Editing a nanobody against a HIRAN domain protein

The target is a HIRAN domain-containing protein from Bacillota. The site is made largely of loops, including an acidic stretch, with helices and strands alongside.

Target sequence: MEKNSFVTITGANHYYGVKPFEVGRIIKLVKEPDNEYDMDAIRAALPYIGKIGYVANSVNTVIMGTMSAGRVYNRFGDTAHAKIMFITHAGVICELMLR

Starting nanobody: QVQLVESGGGLVQAGDSLRLACAASGITFSLYSIGWFRQAPGKEREYIARIYFDGIDNYYADSVKGRYTISRDNAKNTAYLQMNSLKPEDTANYYCAAQRTGDSPDAYGSALYWGQGTQVTVSS

This is the structural model for those sequences.
Amino acid sequence: MEKNSFVTITGANHYYGVKPFEVGRIIKLVKEPDNEYDMDAIRAALPYIGKIGYVANSVNTVIMGTMSAGRVYNRFGDTAHAKIMFITHAGVICELMLR
Amino acid sequence: QVQLVESGGGLVQAGDSLRLACAASGITFSLYSIGWFRQAPGKEREYIARIYFDGIDNYYADSVKGRYTISRDNAKNTAYLQMNSLKPEDTANYYCAAQRTGDSPDAYGSALYWGQGTQVTVSS
């Protein structure tokens, strides 16, 4: 079920923290097949400021009810857009916009 | 400590099949996703397939989809890449890589583990 799939954005504290995340904002998801740490790496980014986090891919970072990066990897090509739905202390929940 | 050893490469004819194996030691294999990459002379490395740690939602690149099948045998600590209908353009050095999926995607000190590669040459 690719429509209405939700993901968690994690790792924001390595970039700009929660500040770039605003409910309703559209962000870009970009696969990183050459990432040295995660074969399923999908970066979250905004225009100009760049990388703001990654789609979570571990049981410790994926918020219940959202899909891991590995689960969604086949649901889009090289890139997709996502809408920020909830900003929580555990991560930022986004809805995939598969068009 | 951690070792990935690829095997099963060789010289074959176009249309033939080969099965590559990636044998792992030094890890709890069932917690790891295994990916296959290939690199032909003069080309960038290509990510071609990945089996998720539980075997669900596997990935295949468009260049190999329908011809290659990834699988795993956790009892043998081994992942396999079945390659069917081989073409000369599949000629490459094939590498496996291992990642502990579901544990820590933000472990910046924990790079992927890589094998040394196994050569596949497909002649016409």
């Amino acid at each position: 079920m690719e429509k209405n799939s939700f993901v968690t954005i994690t790792g924001a504290n390595h970039y700009y923290g929660v500040k770039p995340f605003e409910v309703g904002r559209i962000i870009k998801l970009v696969k990183e097949p050459d990432n040295e740490y995660d074969m399923d790496a999908i970066r979250a980014a905004l225009p100009y400021i760049g990388k703001i986090g990654y789609v979570a891919n571990s049981v410790n970072t994926v918020i219940m009810g959202t899909m891991s990066a590995g689960r969604v990897y086949n649901r889009f090509g090289d890139t997709a857009h996502a809408k920020i739905m909830f900003i929580t202390h555990a991560g930022v929940i986004c809805e995939l916009m598969l068009r | 400590q951690v070792q990935l050893v690829e095997s099963g490469g060789g010289l074959v004819q176009a249309g033939d099949s080969l099965r590559l194996a990636c044998a792992a030691s030094g890890i709890t294999f069932s917690l790891y996703s295994i990916g296959w990459f290939r690199q032909a002379p003069g080309k960038e490395r290509e990510y071609i397939a990945r089996i998720y740690f539980d075997g669900i939602d596997n990935y295949y690149a468009d260049s190999v989809k329908g011809r290659y099948t990834i699988s795993r045998d956790n009892a043998k600590n081994t992942a396999y890449l079945q390659m069917n209908s081989l073409k000369p353009e599949d000629t490459a050095n094939y590498y496996c890589a291992a990642q502990r999926t579901g544990d820590s995607p933000d472990a910046y000190g924990s790079a992927l583990y890589w094998g040394q590669g196994t050569q596949v040459t497909v002649s016409s």

All structures and outcomes here are computed, with no affinity measurements behind them. Numbering runs sequentially along each chain, without an antibody scheme. Each round edits the incumbent, the best design so far, and is compared with it. Edited residues always belong to the binder, whose variable loops are CDR1, CDR2 and CDR3.

Problem 1. In CDR2, Arg50 forms a salt bridge with target Asp40, rests against target Met39 and hydrogen-bonds to the backbone of target Gly70. What does Arg50→Gly do?

Solution. It comes out far behind in the prediction, with no reliable docking. Glycine has no side chain, so it probably forfeits the charge pairing, packing and hydrogen bond together.

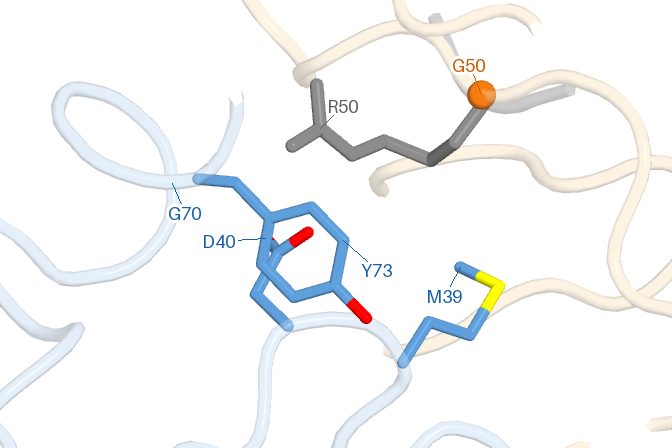
Arg50→Gly overlaid on the earlier pose, with the old side chain gray, the new residue orange and target Met39, Asp40, Gly70 and Tyr73 blue. Each close-up shows one of several predicted models, with close polar atoms joined by dashes; the discussion ignores those that don't recur across predictions.

Problem 2. Asp54 in CDR2 makes a salt bridge with target Arg71. How does Asp54→Trp fare?

Solution. The variant comes out behind, and its placement is uncertain. Tryptophan can stack against arginine, but here the lost charge or added bulk seems to outweigh that possibility.

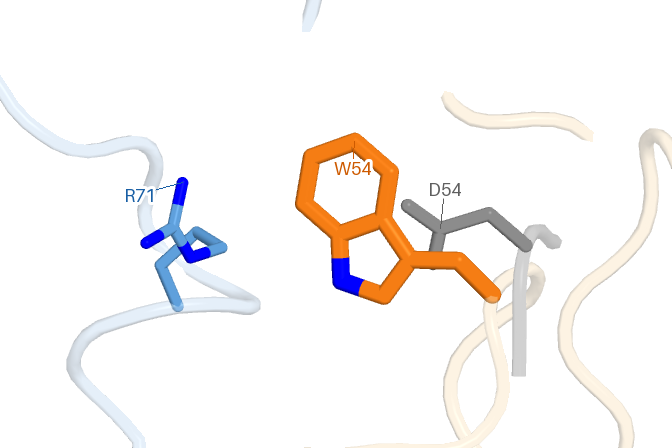
Asp54→Trp beside target Arg71.

Problem 3. Tyr52 in CDR2 hydrogen-bonds to target Ser68 and lies against target Gly70 and Arg71. In CDR3, Ser104 grazes target Ser58 and Tyr108 grazes target Tyr37. What follows from Tyr52→Asp, Ser104→Asn and Tyr108→Thr?

Solution. The prediction puts this combination behind, without a dependable pose. Tyr52 has the most contact to lose, but this round cannot separate the edits.

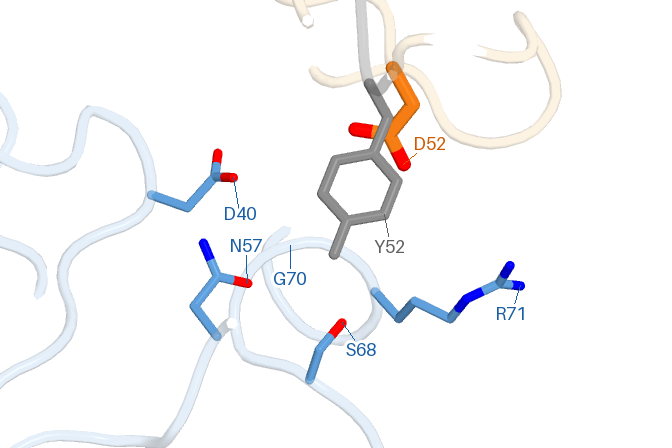
Tyr52→Asp with target Asp40, Asn57, Ser68, Gly70 and Arg71.

Problem 4. What about Tyr52→Asp alone, at that same contact with target Ser68, Gly70 and Arg71?

Solution. It too comes out behind and docks uncertainly, so this edit suffices for a setback. Although aspartate could pair with arginine, it probably lacks the ring surface and reach this spot favors.

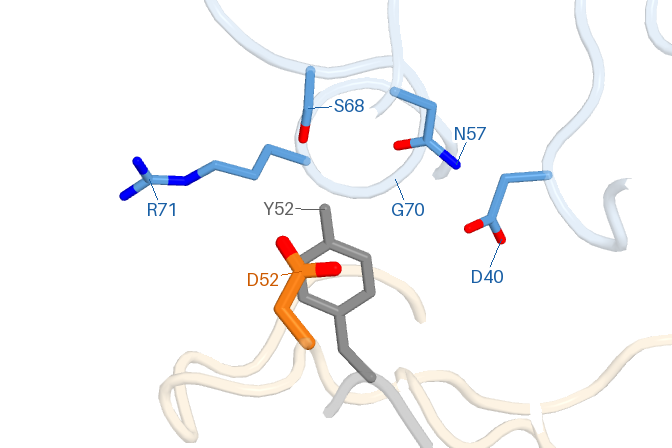
The single edit Tyr52→Asp near target Ser68, Gly70 and Arg71.

Problem 5. Ala97, at the base of CDR3, just brushes target Met39. What is the effect of Ala97→Phe?

Solution. The design comes out far behind, with no convincing complex. A large ring may crowd the methionine or disturb the foot of the loop.

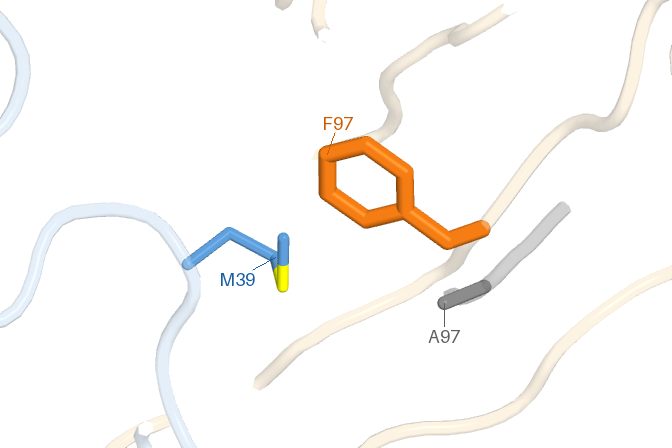
Ala97→Phe next to target Met39.

Problem 6. Gln99 in CDR3 lies against target Asp38 and Met39, hydrogen-bonding to the former and to the latter's backbone. Where does Gln99→Arg leave the design?

Solution. It comes out ahead in the prediction and becomes the incumbent. Arg99 keeps the packing, forms a salt bridge with target Asp38 and reaches target Asn57, bonding to its backbone in place of Met39's. Binder Gly102 also gains a backbone hydrogen bond to target Asn60. A longer, positive side chain appears to suit this acidic loop.

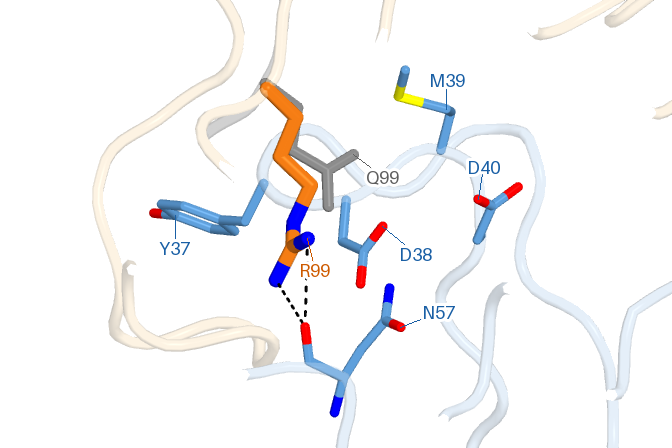
Gln99→Arg among target Tyr37, Asp38, Met39, Asp40 and Asn57.

Problem 7. Tyr59 in CDR2 rests on target Tyr73, and Tyr108 now rests on target His14. Leu112 in CDR3 covers target Glu36 and Tyr37, sharing a backbone hydrogen bond with Glu36. How do Tyr59→Phe, Tyr108→Lys and Leu112→Thr perform?

Solution. Together they come out far behind, and no trustworthy pose emerges. Losing aromatic and hydrophobic surface in CDR3 is a plausible cause, though no edit is tested alone.

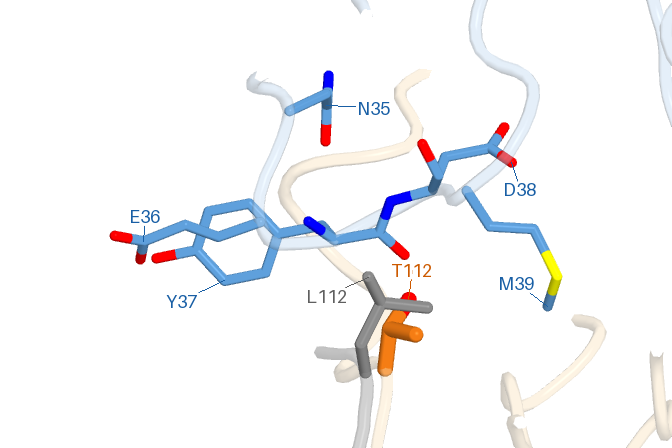
Leu112→Thr beside the target loop from Asn35 to Met39.

Problem 8. Tyr52 now hydrogen-bonds to target Asn57 as well as Ser68, still covering Gly70 and Arg71. Binder Asp57 in CDR2 packs and forms a salt bridge with target Arg71, and Ala111 in CDR3 touches target Tyr37. What comes of Tyr52→Asn, Asp57→Ser and Ala111→Pro?

Solution. This set comes out behind. Pro111 keeps its predecessor's contact, but Asn52 finds no lasting partner, Ser57 only skims target Arg71, and binder Asp54 loses its salt bridge. The combined edits seem to loosen CDR2's hold around that arginine.

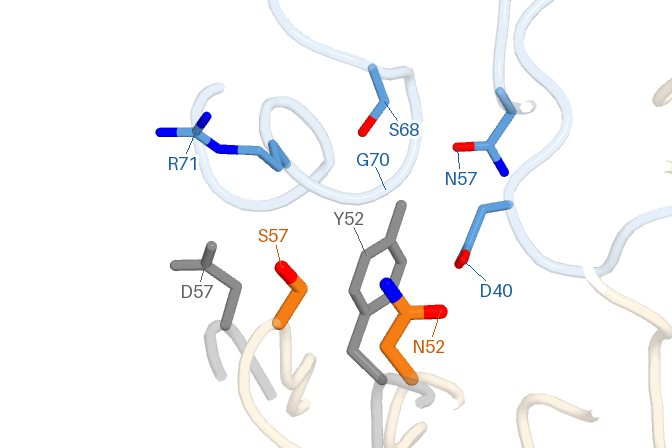
Tyr52→Asn and Asp57→Ser with target Asn57, Ser68, Gly70 and Arg71.

Problem 9. Tyr52 has those same partners, Ile56 in CDR2 grazes target Arg71, and Leu112 covers target Glu36 and Tyr37. What happens with Tyr52→Phe, Ile56→Val and Leu112→Ser?

Solution. In the prediction they come out far behind, with no settled placement. Phenylalanine lacks tyrosine's hydrogen-bonding hydroxyl and serine lacks leucine's packing surface. Either loss could matter.

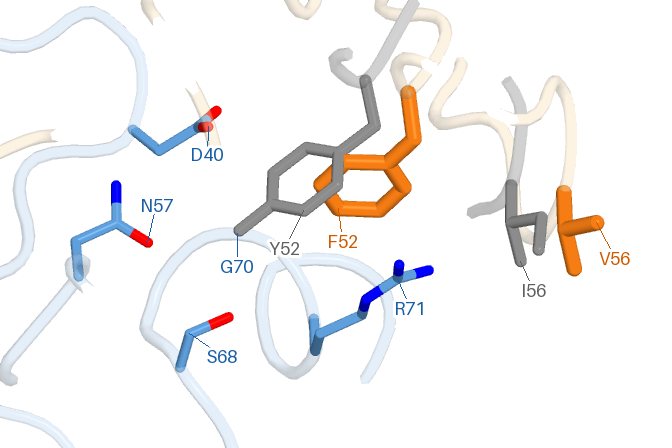
Tyr52→Phe and Ile56→Val near target Asn57, Ser68, Gly70 and Arg71.

Problem 10. Arg99 touches target Asp38, Met39 and Asn57, with a salt bridge to Asp38. How does Arg99→Val compare?

Solution. Valine comes out far behind, leaving the docking unresolved. Short and nonpolar, it presumably cannot supply the reach or polar bonds that both glutamine and arginine offer.

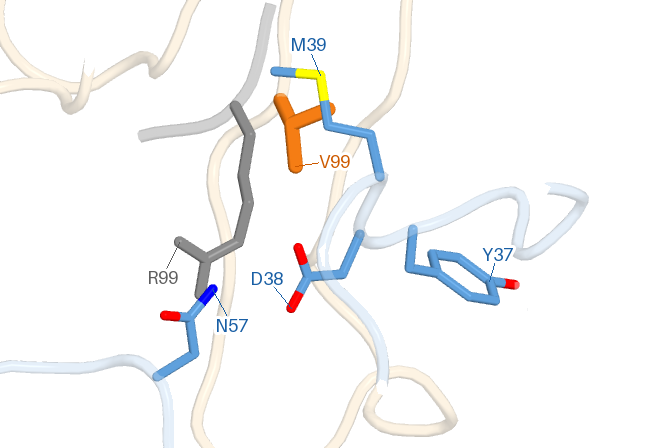
Arg99→Val with target Tyr37, Asp38, Met39 and Asn57.

Problem 11. Arg50 engages target Met39, Asp40 and Gly70. In CDR3, Gly102 makes backbone hydrogen bonds to target Ser58 and Asn60, and Asp106 rests on target Tyr54. What results from Arg50→Gln, Gly102→Asn and Asp106→Glu?

Solution. The trio comes out far behind and yields no reliable complex. Given round 1, losing the arginine is the likeliest cause, but the other edits may contribute.

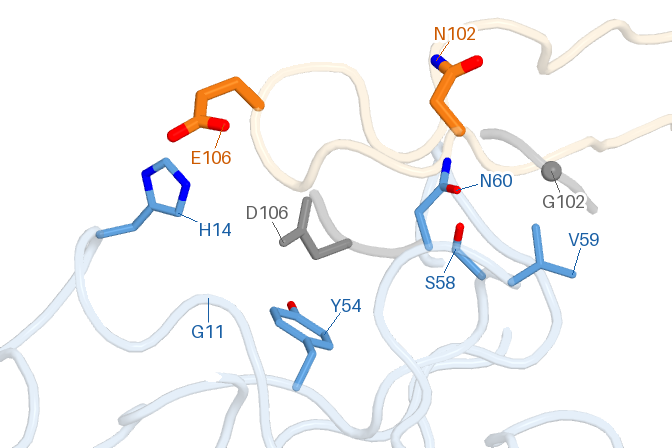
Asp106→Glu and Gly102→Asn overlaid on the earlier pose, with target Tyr54, Ser58, Val59 and Asn60.

Problem 12. Gly102 meets target Ser58 and Asn60 through its backbone. What does Gly102→His do by itself?

Solution. Histidine comes out ahead, and this design takes over as incumbent. The backbone bond to target Ser58 stays, the one to Asn60 goes, and His102 now packs against target Val59. The ring probably covers hydrophobic surface that glycine leaves open.

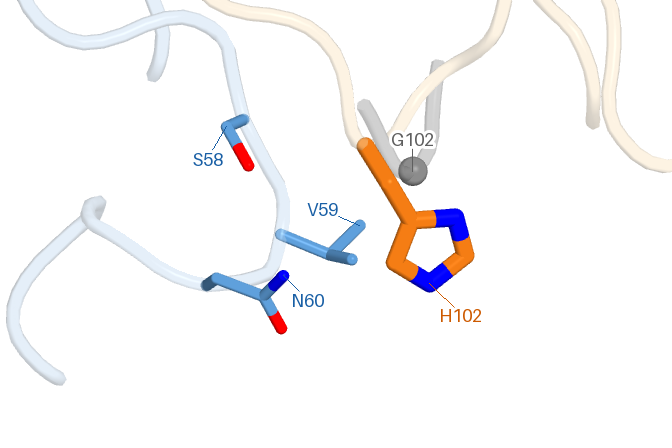
Gly102→His beside target Ser58, Val59 and Asn60.

Problem 13. Phe53 in CDR2 makes only glancing contact with target Arg71. How does Phe53→Leu turn out?

Solution. The prediction places it far behind. Leu53 has no consistent target contact, and neighboring Tyr52 loses its hydrogen bond to target Ser68. Phe53's own contact hardly explains so large a drop, so its ring may help hold CDR2 in shape.

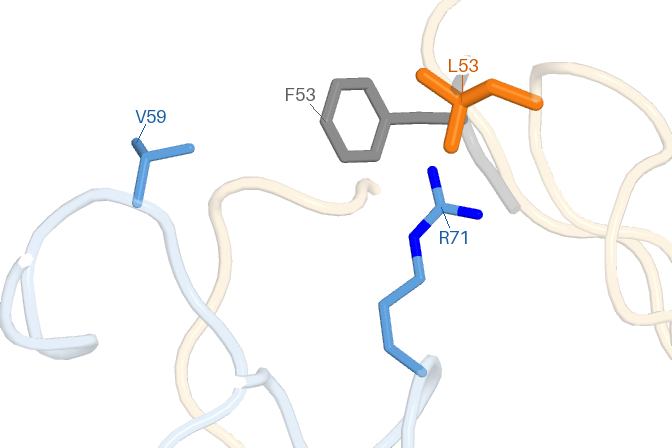
Phe53→Leu near target Val59 and Arg71.

Problem 14. Arg50 engages target Met39, Asp40 and Gly70, Asp103 in CDR3 skims target Asn57 and Ser58, and Asp106 rests on target Tyr54. What follows from Arg50→Lys, Asp103→Glu and Asp106→Tyr?

Solution. The variant comes out far behind. Lys50 keeps the salt bridge and hydrogen bond but leaves target Met39, as does binder Arg99. Glu103 just brushes target Ser58, and Tyr106 has no stable partner. Binder Tyr52 also loses its bond to target Asn57, and Tyr108 leaves target His14. These scattered losses suggest a poorer overall fit that cannot be assigned to one edit.

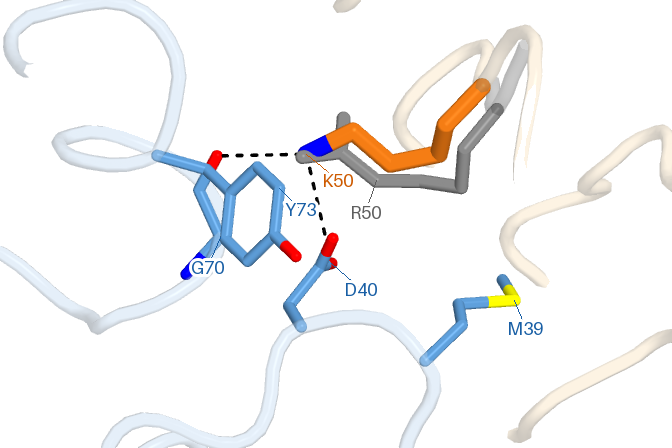
Arg50→Lys with target Met39, Asp40, Gly70 and Tyr73.

Problem 15. Binder Asp57 pairs with target Arg71. Pro105 in CDR3 lies against target Asp38 and Tyr54, with a backbone hydrogen bond to target Asn35, while Asp106 also touches Tyr54. How do Asp57→Ser, Pro105→Leu and Asp106→His fare?

Solution. They come out ahead in the prediction, and all three pass into the new incumbent. Ser57 still touches target Arg71, without the salt bridge, and Leu105 lies against target Tyr37 and Tyr54. His106 nestles among target Gly11, His14, Tyr15 and Tyr54, hydrogen-bonding to Tyr15 and, through backbone, to His14, which binder Tyr108 no longer covers. Better coverage of this aromatic patch may explain the gain, though no edit earns the credit alone.

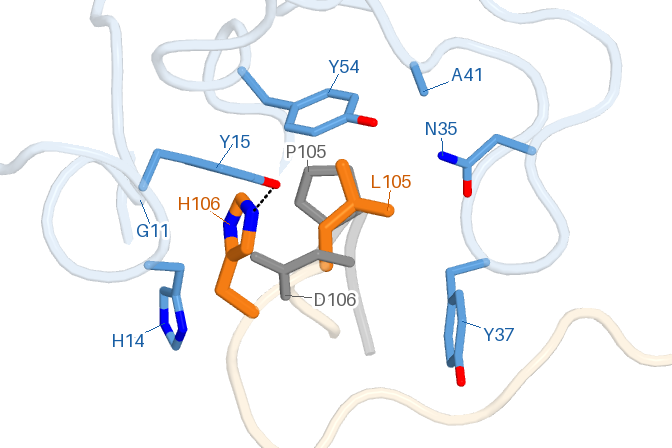
Asp106→His and Pro105→Leu, with the old binder overlaid on the new pose, near target Gly11, His14, Tyr15, Tyr37 and Tyr54.

Problem 16. Arg50 engages target Met39, Asp40 and Gly70, Tyr52 spans target Asn57, Ser68, Gly70 and Arg71, and His106 sits by target His14, Tyr15 and Tyr54. What about Arg50→Tyr, Tyr52→Gly and His106→Trp?

Solution. This combination comes out far behind, with no dependable docking. Losing both CDR2 side chains could account for that, so little is learned about tryptophan at 106.

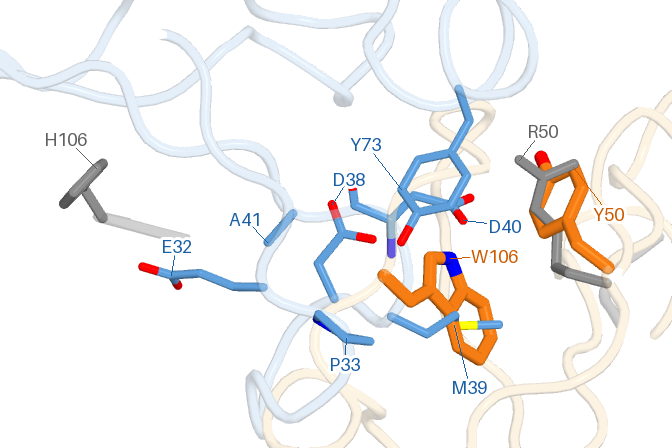
His106→Trp and Arg50→Tyr overlaid on the earlier pose, with target Pro33, Asp38, Met39, Asp40 and Tyr73.

Problem 17. Arg50 retains its contacts with target Met39, Asp40 and Gly70. What is the effect of Arg50→Lys alone?

Solution. Lysine comes out far behind, this time without a convincing pose. Positive charge is apparently not enough. Arginine's broad, flat guanidinium group can donate hydrogen bonds in several directions, which may let it join these partners more effectively.

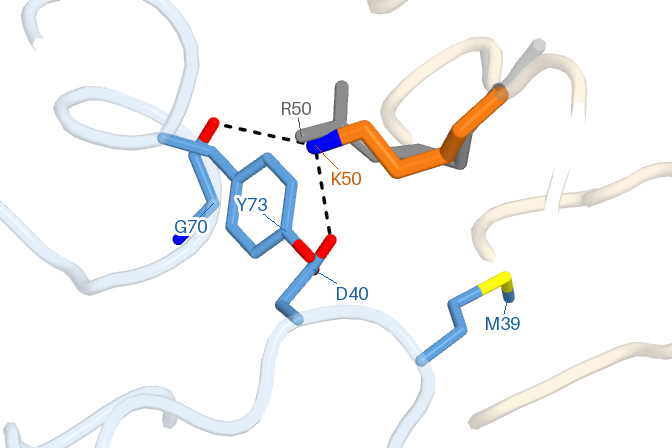
The single edit Arg50→Lys near target Met39, Asp40, Gly70 and Tyr73.

Problem 18. At that same junction of target Met39, Asp40 and Gly70, how does Arg50→Asn compare?

Solution. It comes out far behind in the prediction, its placement uncertain. Asparagine can donate hydrogen bonds, but it is uncharged and probably too short to span the gap.

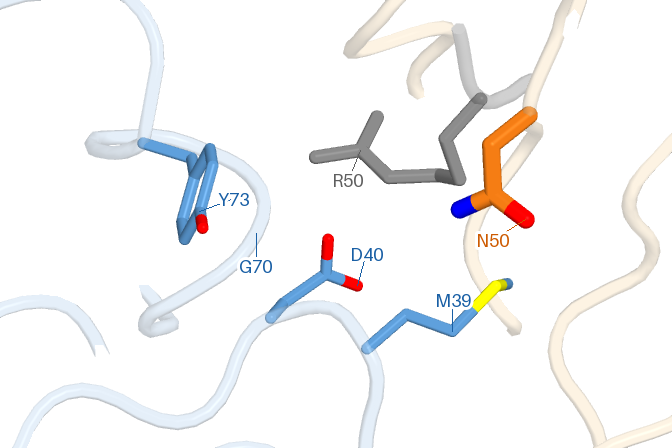
Arg50→Asn with target Met39, Asp40, Gly70 and Tyr73.

The best design overall is the incumbent from round 15, carrying Asp57→Ser, Gln99→Arg, Gly102→His, Pro105→Leu and Asp106→His. It comes out far ahead of the start, with a confidently predicted interface.

Final sequence: QVQLVESGGGLVQAGDSLRLACAASGITFSLYSIGWFRQAPGKEREYIARIYFDGISNYYADSVKGRYTISRDNAKNTAYLQMNSLKPEDTANYYCAARRTHDSLHAYGSALYWGQGTQVTVSS

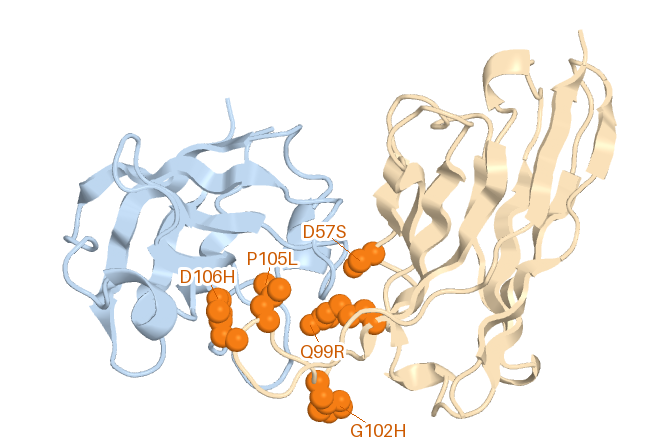
The whole final complex, with the target pale blue, the binder pale orange and the side chains changed from the start as orange spheres.

Against this target, the predictions favor arginines at binder positions 50 and 99, paired with target Asp40 and Asp38. Between those aspartates, target Met39 is covered by both arginines, framework Phe37 and Tyr47, and Leu112. In CDR2 the predictions favor tyrosine at 52, offering a ring and a hydroxyl, supported by Phe53 and by Asp54 near target Arg71. Binder Tyr59 lies against target Tyr73 throughout the retained designs.

In CDR3 they favor histidine at 102 against target Val59. Leucine at 105 and histidine at 106 appear to suit the target's aromatic patch, although they arrive only together with Ser57. The changes to avoid are replacing Arg50, even with lysine, shrinking Tyr52, swapping out Phe53, placing a bulky ring at 54 or 97, and putting a short nonpolar residue at 99. Trimming Leu112 also looks risky, though it is never tested alone.